Interviewer: The target is the probable L-asparaginase (ansA) of Deinococcus radiodurans, with this sequence: MPASLPRLALIHTGGTIASRPSPDGRGLTPQTPPALPGLEGVQVSEHQPFNLPSPHVTPAHMQQLAHLIEQLAGGHDAVVVTHGTDTLEETAFFLHLCLPAGLPVVLTGSMRHAEEVSWDGPGNLLDAAQVALCPQTAGRGPLVVFGGDIFDARTVTKVHTSAVDAFGGYPGPIGRIDRTAAGPQVHYFARPEPRPTFRPVTLERRVEILYAYAGWQGEGYAGALERADGLVIAALGTGNLPPELLPLIAATDKPVVLATRTHAGPILPVYGYAGGGATLVEAGAIPASFLNAHKARLLLLVLLNLGASREDIRRVFTQGVF

The starting minibinder is: SKVTIELRVDSPEEARKILWEILYLAMKYGAYVVFYIRNGKVTFTIEVNDPEEAERIAEEIKKLAEELGLKVEVEVREKE

This is the structural model for those sequences.
């Protein structure tokens, strides 16, 4: 009997990779999904749960996508997701939290659209499919593939508004795909790590983000705390805030997670002055580890919807169990 | 009560002419689509849960193929 063909699920969600200039000149609009660039010998199923620019994507859409991927798992060897680039890293991280690691899931997009010279859509899509079908990809959880780089969903971020190589993050890619005369070559620089899978039923809890700046005295904190079940603060440097925040954080039993507005690096609660990170953590704030504010928000959102205690939330963030 | 529509097309070149229309139609009805190439022919399999929708989809595909001048086979099956 002939061997079965590899089975790839291609899920389109929108973005520049699925956009064209509108006929009326109003800019880019979602149109049709891109074609897979001629991957012979692969059985492809195609799905479009939604067709949105990434700024319109919500955690509810991310959960819908996670459910679709779980439904497809029994009939497929790998999944590729096309997604707009502005929130791609948030969808990737949500899937990392909520899907088991066994089925390869690779997300990609493009910075240019189909009518541009040097359109990056076909290359990114082919790379994503080839990475997703590579045996070494199994067990790594969701990945982002962009410009030949392979990124971990926990650390990848869009670092440039318009450059074709717009994705980076600290500490950087975890692998590469290169094309050779012998075909595509996929190399990973690290082993996969075990991690839990979180399975919230609903996403009804609210998490808001506040941004610290020079001279901030806590404007907006009380209102945000009243509306939300937990907060993330994009704090200064290693996790420091103006002194006015210290008594405010001490006064609540709702989780307040400290991320940094700095581009990279973990929260290091070492400063002892009023509002220094050590004093904030002593007052009950939760360091976000290395997560940026919007990924910390997603993790906190998921944990709150699972009914996690404040102590469980602290343990997950500080022990890096994600 | 899954109903399957099979669309068979004689070549990948002809399949590409109708591919996006099939995907767009599937999005309209929330249908699950698979395609594969074997022996130079392309098969699309479209699954829906409603036999009346399956018949409507099959009719739209036949009309579309006719408009595009494509030689296609369309078959509707109920899963037993």
């Amino acid at each position: 009997m002939p061997a079965s063909l590899p089975r790839l699920a291609l899920i389109h969600t929108g973005g520049t990779i699925a956009s064209r200039p509108s006929p009326d000149g109003r800019g880019l609009t979602p149109q049709t999904p891109p074609a897979l660039p001629g991957l012979e010998g692969v059985q492809v199923s195609e799905h479009q749960p939604f067709n949105l620019p990434s700024p319109h994507v919500t955690p509810a859409h991310m959960q819908q996508l996670a459910h679709l991927i779980e439904q497809l798992a029994g009939g497929h060897d790998a999944v590729v997701v096309t997604h707009g680039t502005d929130t791609l890293e948030e969808t990737a991280f949500f899937l990392h939290l909520c899907l088991p690691a066994g089925l390869p899931v690779v997300l990609t997009g493009s910075m240019r659209h189909a009518e541009e010279v040097s359109w990056d859509g076909p290359g990114n899509l082919l790379d994503a499919a080839q990475v997703a079908l590579c045996p070494q990809t199994a067990g790594r959880g969701p990945l982002v593939v962009f410009g030949g780089d392979i990124f971990d969903a926990r650390t990848v971020t869009k670092v440039h508004t318009s450059a074709v190589d717009a994705f980076g993050g600290y500490p950087g890619p975890i692998g590469r795909i290169d094309r050779t005369a012998a075909g595509p070559q996929v190399h990973y620089f690290a082993r996969p790590e075990p991690r839990p899978t979180f399975r919230p039923v609903t996403l009804e809890r609210r998490v808001e983000i506040l941004y610290a700046y020079a001279g901030w005295q806590g404007e907006g904190y009380a209102g945000a705390l009243e509306r939300a079940d937990g907060l993330v603060i994009a704090a200064l440097g290693t996790g420091n805030l103006p002194p006015e925040l210290l008594p405010l954080i001490a006064a609540t039993d709702k989780p307040v997670v400290l991320a940094t507005r700095t581009h990279a690096g973990p929260i290091l609660p070492v400063y002892g002055y009023a509002g220094g990170g050590a004093t904030l953590v002593e007052a009950g704030a939760i360091p976000a580890s290395f997560l940026n504010a919007h990924k910390a928000r997603l993790l906190l959102l998921v944990l709150l919807n699972l009914g996690a205690s404040r102590e469980d939330i602290r343990r997950v963030f500080t022990q890096g169990v994600f | 009560s899954k109903v399957t529509i099979e669309l068979r097309v004689d070549s990948p070149e002809e399949a590409r002419k109708i591919l996006w229309e099939i995907l767009y139609l599937a999005m309209k009805y929330g249908a699950y689509v698979v395609f594969y190439i074997r022996n130079g022919k392309v098969t699309f399999t479209i699954e829906v849960n409603d036999p009346e929708e399956a018949e409507r989809i099959a009719e739209e595909i036949k009309k579309l193929a006719e408009e595009l001048g494509l030689k296609v086979e369309v078959e509707v099956r109920e899963k037993e």

Designer: All structures and binding outcomes here are computed predictions, not measurements.

Interviewer: Are the binder edits Tyr32Glu and Val34Glu predicted to strengthen or weaken binding?

Designer: Neither; predicted binding stays equally poor. Both put acidic side chains on the binder's second strand, but it has no reliable placement on the target before or after. The starting design remains the template, the design on which further edits are made.

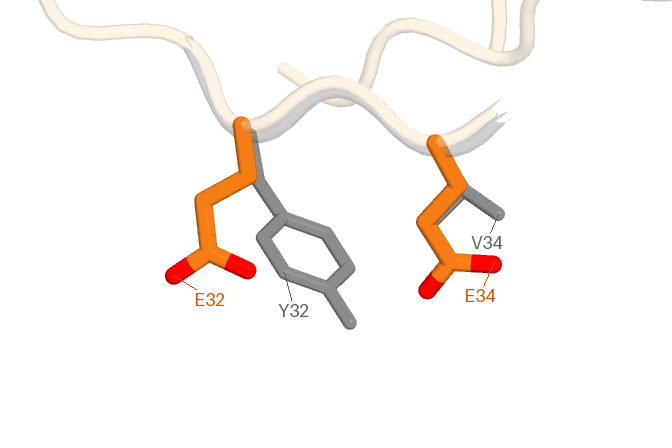
Tyr32Glu and Val34Glu, with old side chains gray and overlaid on the new pose, new ones orange, and no target residue near enough to appear in blue. Each close-up shows one of several predicted models, with close polar atoms joined by dashes; the description keeps to bonds found in a majority of the models.

Interviewer: Summarise the consequence of Tyr32Glu and Val34Glu together with Tyr36Trp.

Designer: Predicted binding is unaltered. Adding a larger aromatic ring to the same strand still leaves the pose uncertain, so the template stays.

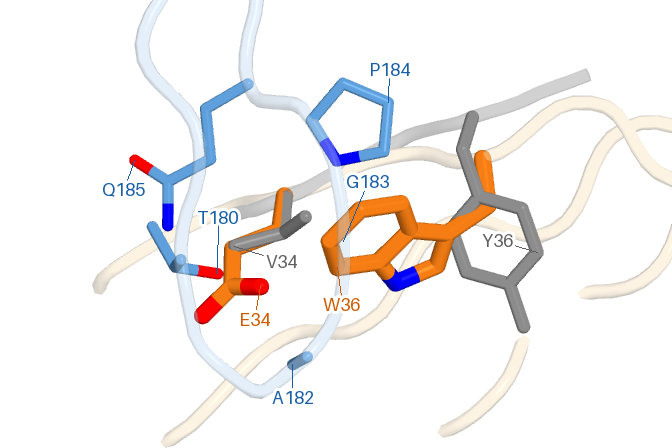
Val34Glu and Tyr36Trp near target Thr180, Pro184 and Gln185, with the old binder overlaid on the new pose.

Interviewer: Is Met27Trp with Val34Glu likely to harm binding?

Designer: No, it is predicted to be neutral. A broad ring replaces flexible methionine on the binder's first helix, alongside the strand glutamate, but no dependable interface emerges. Neither edit is kept.

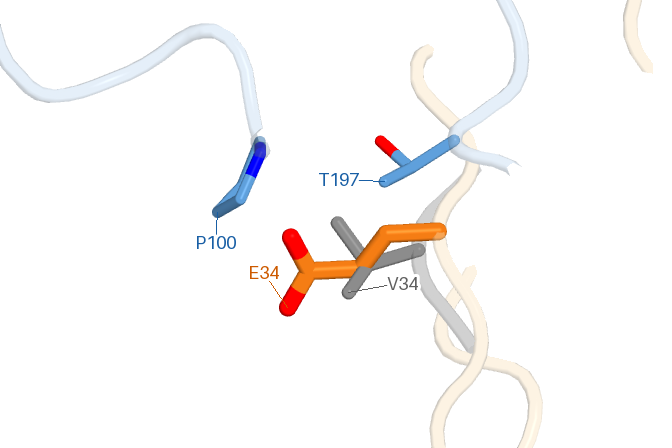
Val34Glu near target Pro100 and Thr197, with the old binder overlaid on the new pose.

Interviewer: Do Glu6Thr, Tyr24Phe, Met27Tyr and Tyr32Glu leave the target bound more firmly than the template does?

Designer: No, the prediction is just as poor. These edits span the binder's first two strands and first helix without settling where it sits, and they are dropped.

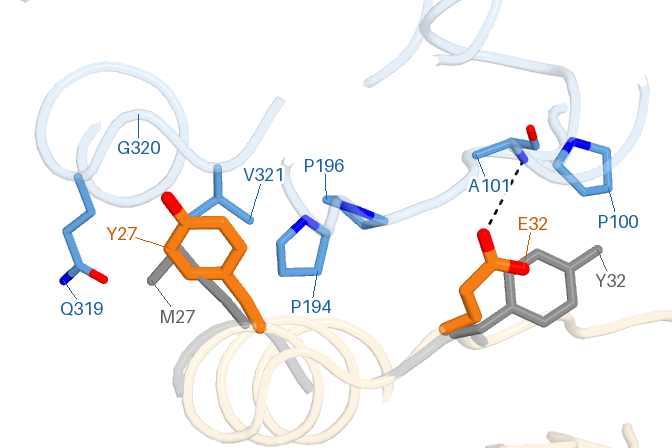
Tyr32Glu and Met27Tyr near target Pro100, Pro196 and Val321, with the old binder overlaid on the new pose.

Interviewer: Do Tyr24Phe, Met27Trp and Tyr32Glu do anything to binding at all?

Designer: Not really; predicted binding remains poor, although this variant does become the template. The first helix loses a hydroxyl and gains a large ring, while the second strand gains a charge. With the pose still unresolved, no contact shows an advantage.

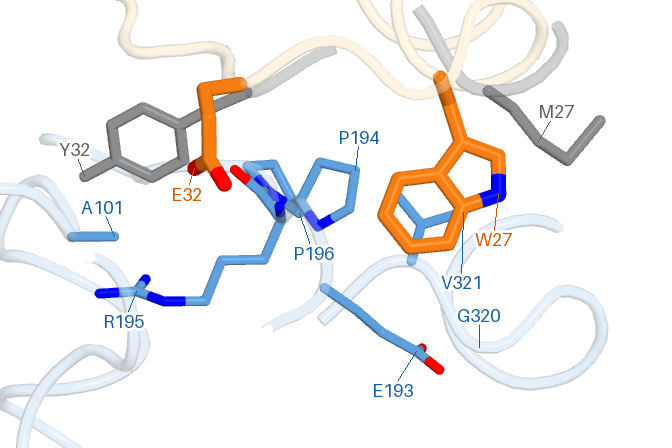
Tyr32Glu and Met27Trp near target Pro194, Pro196 and Val321, with the old binder overlaid on the new pose.

Interviewer: On that template, are Glu21Gln, Trp27Tyr and Ala31Phe predicted to strengthen or weaken binding?

Designer: Neither; the prediction stays about the same. Removing a charge and shrinking a ring on the first helix, while adding a ring in the following loop, yields no trustworthy placement. The template is unchanged.

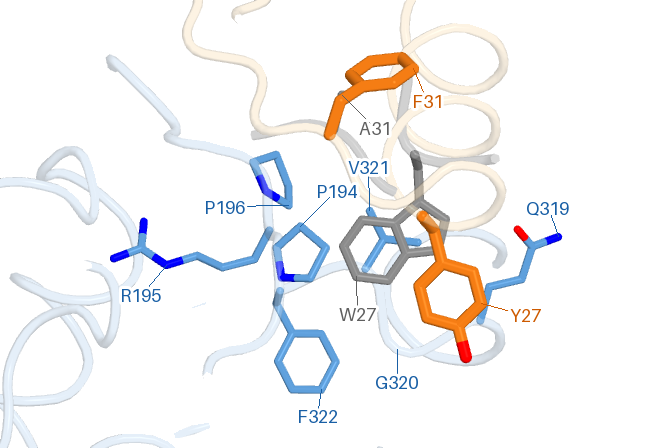
Trp27Tyr and Ala31Phe near target Pro194, Pro196, Gln319 and Val321.

Interviewer: What is the consequence of Phe24Tyr with Val34Glu?

Designer: Modelled binding is unaltered. The helix regains its hydroxyl and the second strand takes another acid, but the binder still finds no definite site. Both edits are set aside.

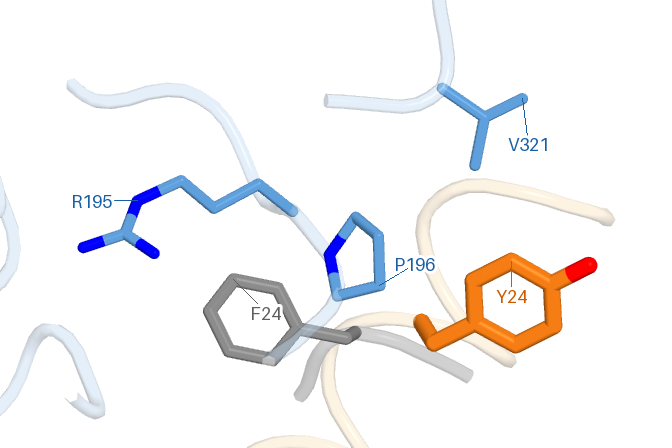
Phe24Tyr near target Arg195, Pro196 and Val321, with the old binder overlaid on the new pose.

Interviewer: Are Trp27Ile and Ile37Glu likely to be harmful?

Designer: No, they are predicted to be neutral, leaving an equally poor design. A smaller, branched helix residue and a newly charged strand residue give no reliable contacts to interpret, and the template stands.

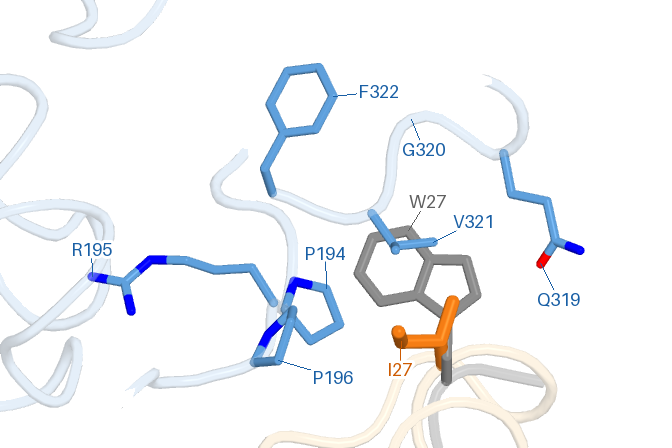
Trp27Ile near target Arg195, Pro196, Gly320 and Val321.

Interviewer: Do Leu23Ile, Trp27Tyr and Val34Glu leave the target held more firmly?

Designer: Yes, far more firmly in the prediction, and this becomes the template. A defined pose appears where there was none. On the binder's first helix, Ile23 rests against target Pro196, while Tyr27 hydrogen-bonds to the backbone of target Gln319 and lies against target Val321. On the second strand, binder Glu34 forms a salt bridge with target Arg199.

Nonpolar packing and a complementary charge plausibly anchor the binder together. Its Tyr27 and Glu34 each appear in earlier variants without benefit, and Leu23Ile is never tried alone, so the credit belongs to the combination.

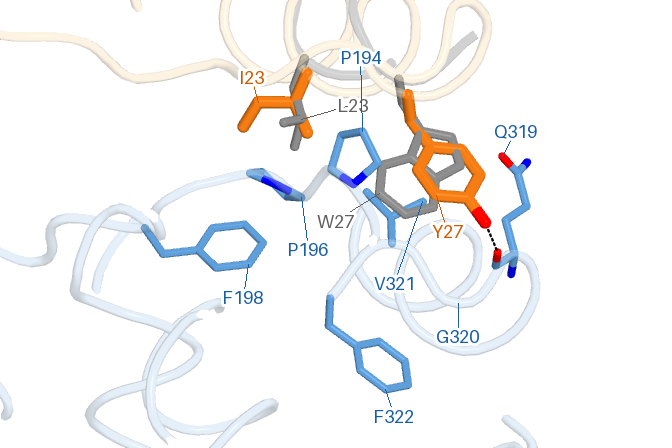
Trp27Tyr and Leu23Ile near target Pro196, Phe198, Gln319 and Val321.

Interviewer: Do Leu7Phe, Tyr27Trp and Thr45Trp make any difference to binding?

Designer: Yes, they greatly strengthen predicted binding, and all three carry forward. Binder position 27 gives up its hydrogen bond to target Gln319, but tryptophan spreads across target Arg195, Pro196, Gly320 and Val321. Its wider ring may suit this surface by bridging two target loops.

Binder positions 7 and 45, on the first and third strands, have no consistent target contact before or after. They could still act through the fold, so the gain cannot be assigned to Tyr27Trp alone.

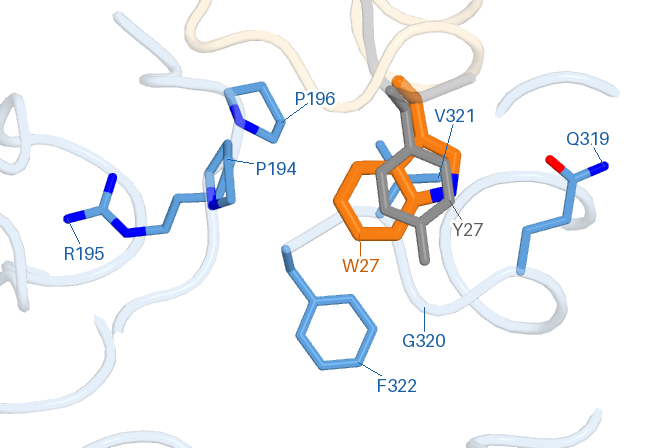
Tyr27Trp near target Arg195, Pro196, Gly320 and Val321.

Interviewer: Are Trp27Leu and Val33Asn predicted to strengthen or weaken binding?

Designer: They are predicted to weaken it sharply, so the template stays. In the template, binder Trp27 spans those two loops, while binder Val33, on the second strand, touches target Pro196 and forms a backbone-to-backbone hydrogen bond with target Thr197. After the edits, the pose is unreliable. Leucine offers less surface, and asparagine is polar and less suited to a strand; either or both could be responsible.

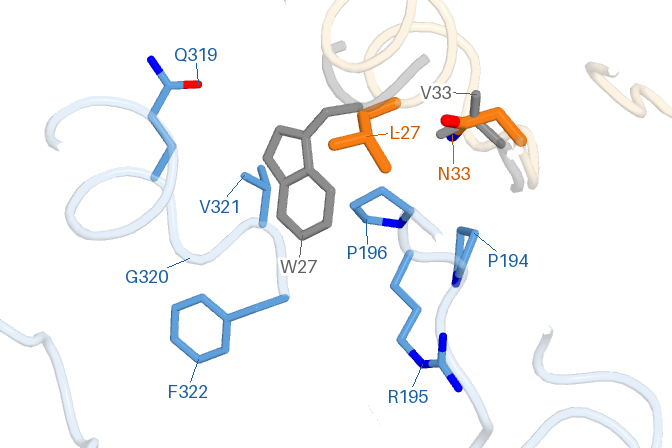
Trp27Leu and Val33Asn near target Arg195, Pro196, Gly320 and Val321.

Interviewer: Summarise the effect of Glu6Thr, Glu47Arg and Asn49Trp.

Designer: Predicted binding is greatly reduced, and the edits are discarded. They sit on the binder's first strand, third strand and a loop, respectively. None of these positions steadily touches the target in the template, yet the defined pose is lost. The contacts do not explain why.

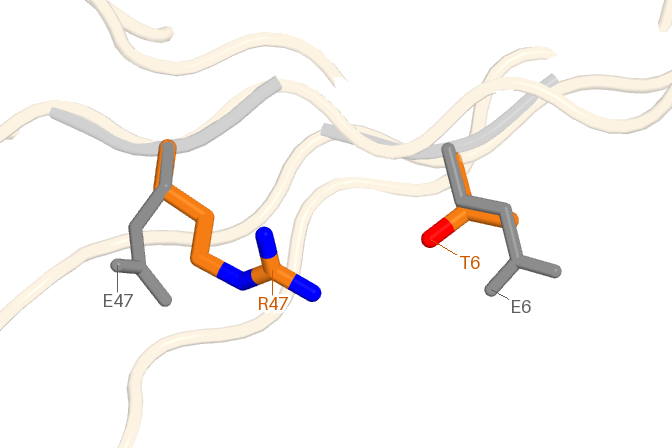
Glu6Thr and Glu47Arg, with the old binder overlaid on the new pose and no target residue close enough to draw.

Interviewer: Are Glu6Thr, Thr43Val and Glu47Tyr likely to harm binding?

Designer: Yes, they are predicted to be harmful, and are not kept. These first- and third-strand positions make no lasting target contact in either version. Elsewhere, binder Ile23 loses its packing against target Phe198, and binder Phe35 loses its backbone hydrogen bond to target Arg199. That suggests an indirect shift in how the binder sits.

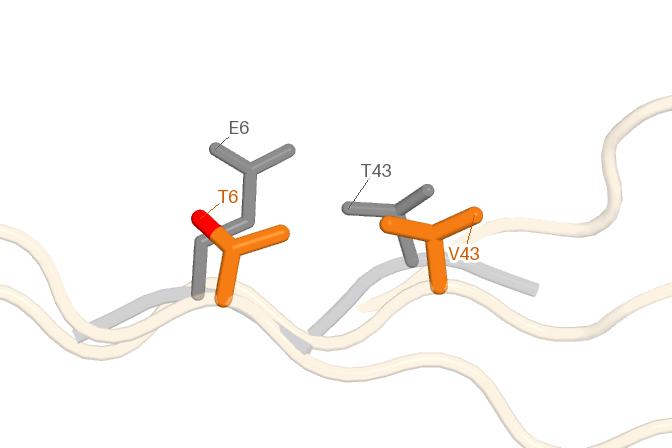
Glu6Thr and Thr43Val, with no target residue close enough to draw.

Interviewer: Do Arg8Lys and Glu34Gln leave the target bound more firmly than the template does?

Designer: Yes, predicted binding is firmer, and this is the new template. Binder position 34 trades its salt bridge with target Arg199 for a hydrogen bond, and now also lies against target Pro100. Binder Glu32 loses its contact with target Pro194.

A neutral amide may fit better beside proline while still partnering arginine. However, Arg8Lys on the first strand could contribute too, though neither side chain there steadily contacts the target.

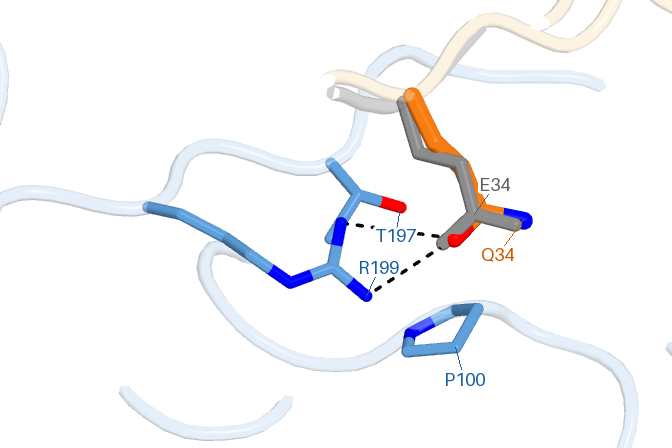
Glu34Gln near target Pro100, Thr197 and Arg199.

Interviewer: Does Trp20Lys do anything to binding?

Designer: Yes, it severely weakens predicted binding, and the template is retained. Trp20, on the binder's first helix, nestles against target Phe198, Leu303, Leu306, Ala308 and Asp312. With lysine, no dependable pose remains. A slender, charged side chain probably cannot replace a broad ring on this mostly hydrophobic patch, even with an aspartate nearby.

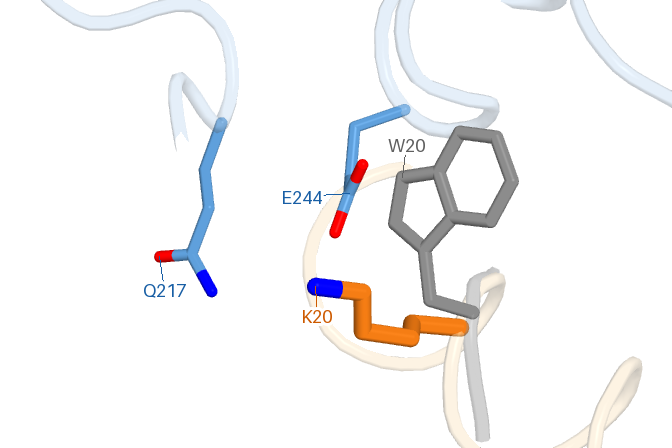
Trp20Lys near target Gln217 and Glu244, with the old binder overlaid on the new pose.

Interviewer: Which design is best overall?

Designer: The one carrying Leu7Phe, Arg8Lys, Leu23Ile, Tyr24Phe, Met27Trp, Tyr32Glu, Val34Gln and Thr45Trp relative to the start. Its predicted binding is far better than the starting design's, with moderate confidence in the interface.

Its sequence is: SKVTIEFKVDSPEEARKILWEIIFLAWKYGAEVQFYIRNGKVTFWIEVNDPEEAERIAEEIKKLAEELGLKVEVEVREKE

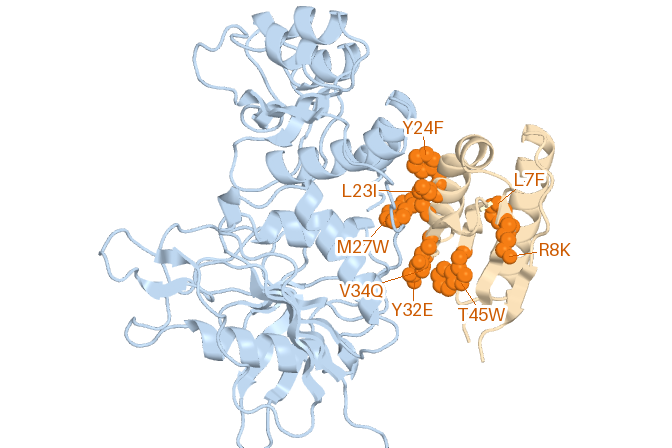
The whole final complex, with the target pale blue, the binder pale orange and side chains that differ from the start as orange spheres.

Interviewer: What does this target want from a binder?

Designer: The predictions favor a hydrophobic helix face beside a hydrogen-bonding strand. On the helix, binder Trp20 covers the patch around target Phe198, Leu303 and Leu306, and branched Ile23 meets target Pro196 and Phe198. Binder Phe24 lays its ring against target Asp312, Arg315, Val316 and Val321, while binder Trp27 spans target Pro196, Gly320 and Val321.

On the strand, they favor nonpolar residues flanking a polar one. Binder Val33 touches target Pro196 and pairs with the backbone of target Thr197. Binder Gln34 meets target Pro100 and hydrogen-bonds to target Arg199. Binder Phe35 rests on target Phe198 and Leu306, with a backbone hydrogen bond to target Arg199.

The predictions argue against lysine at binder position 20, the only edit tried alone, and against shrinking binder position 27 while making 33 polar. They also disfavor the tested combinations that replace binder Glu6 and Glu47 together, so positions outside the interface should not be assumed free to change.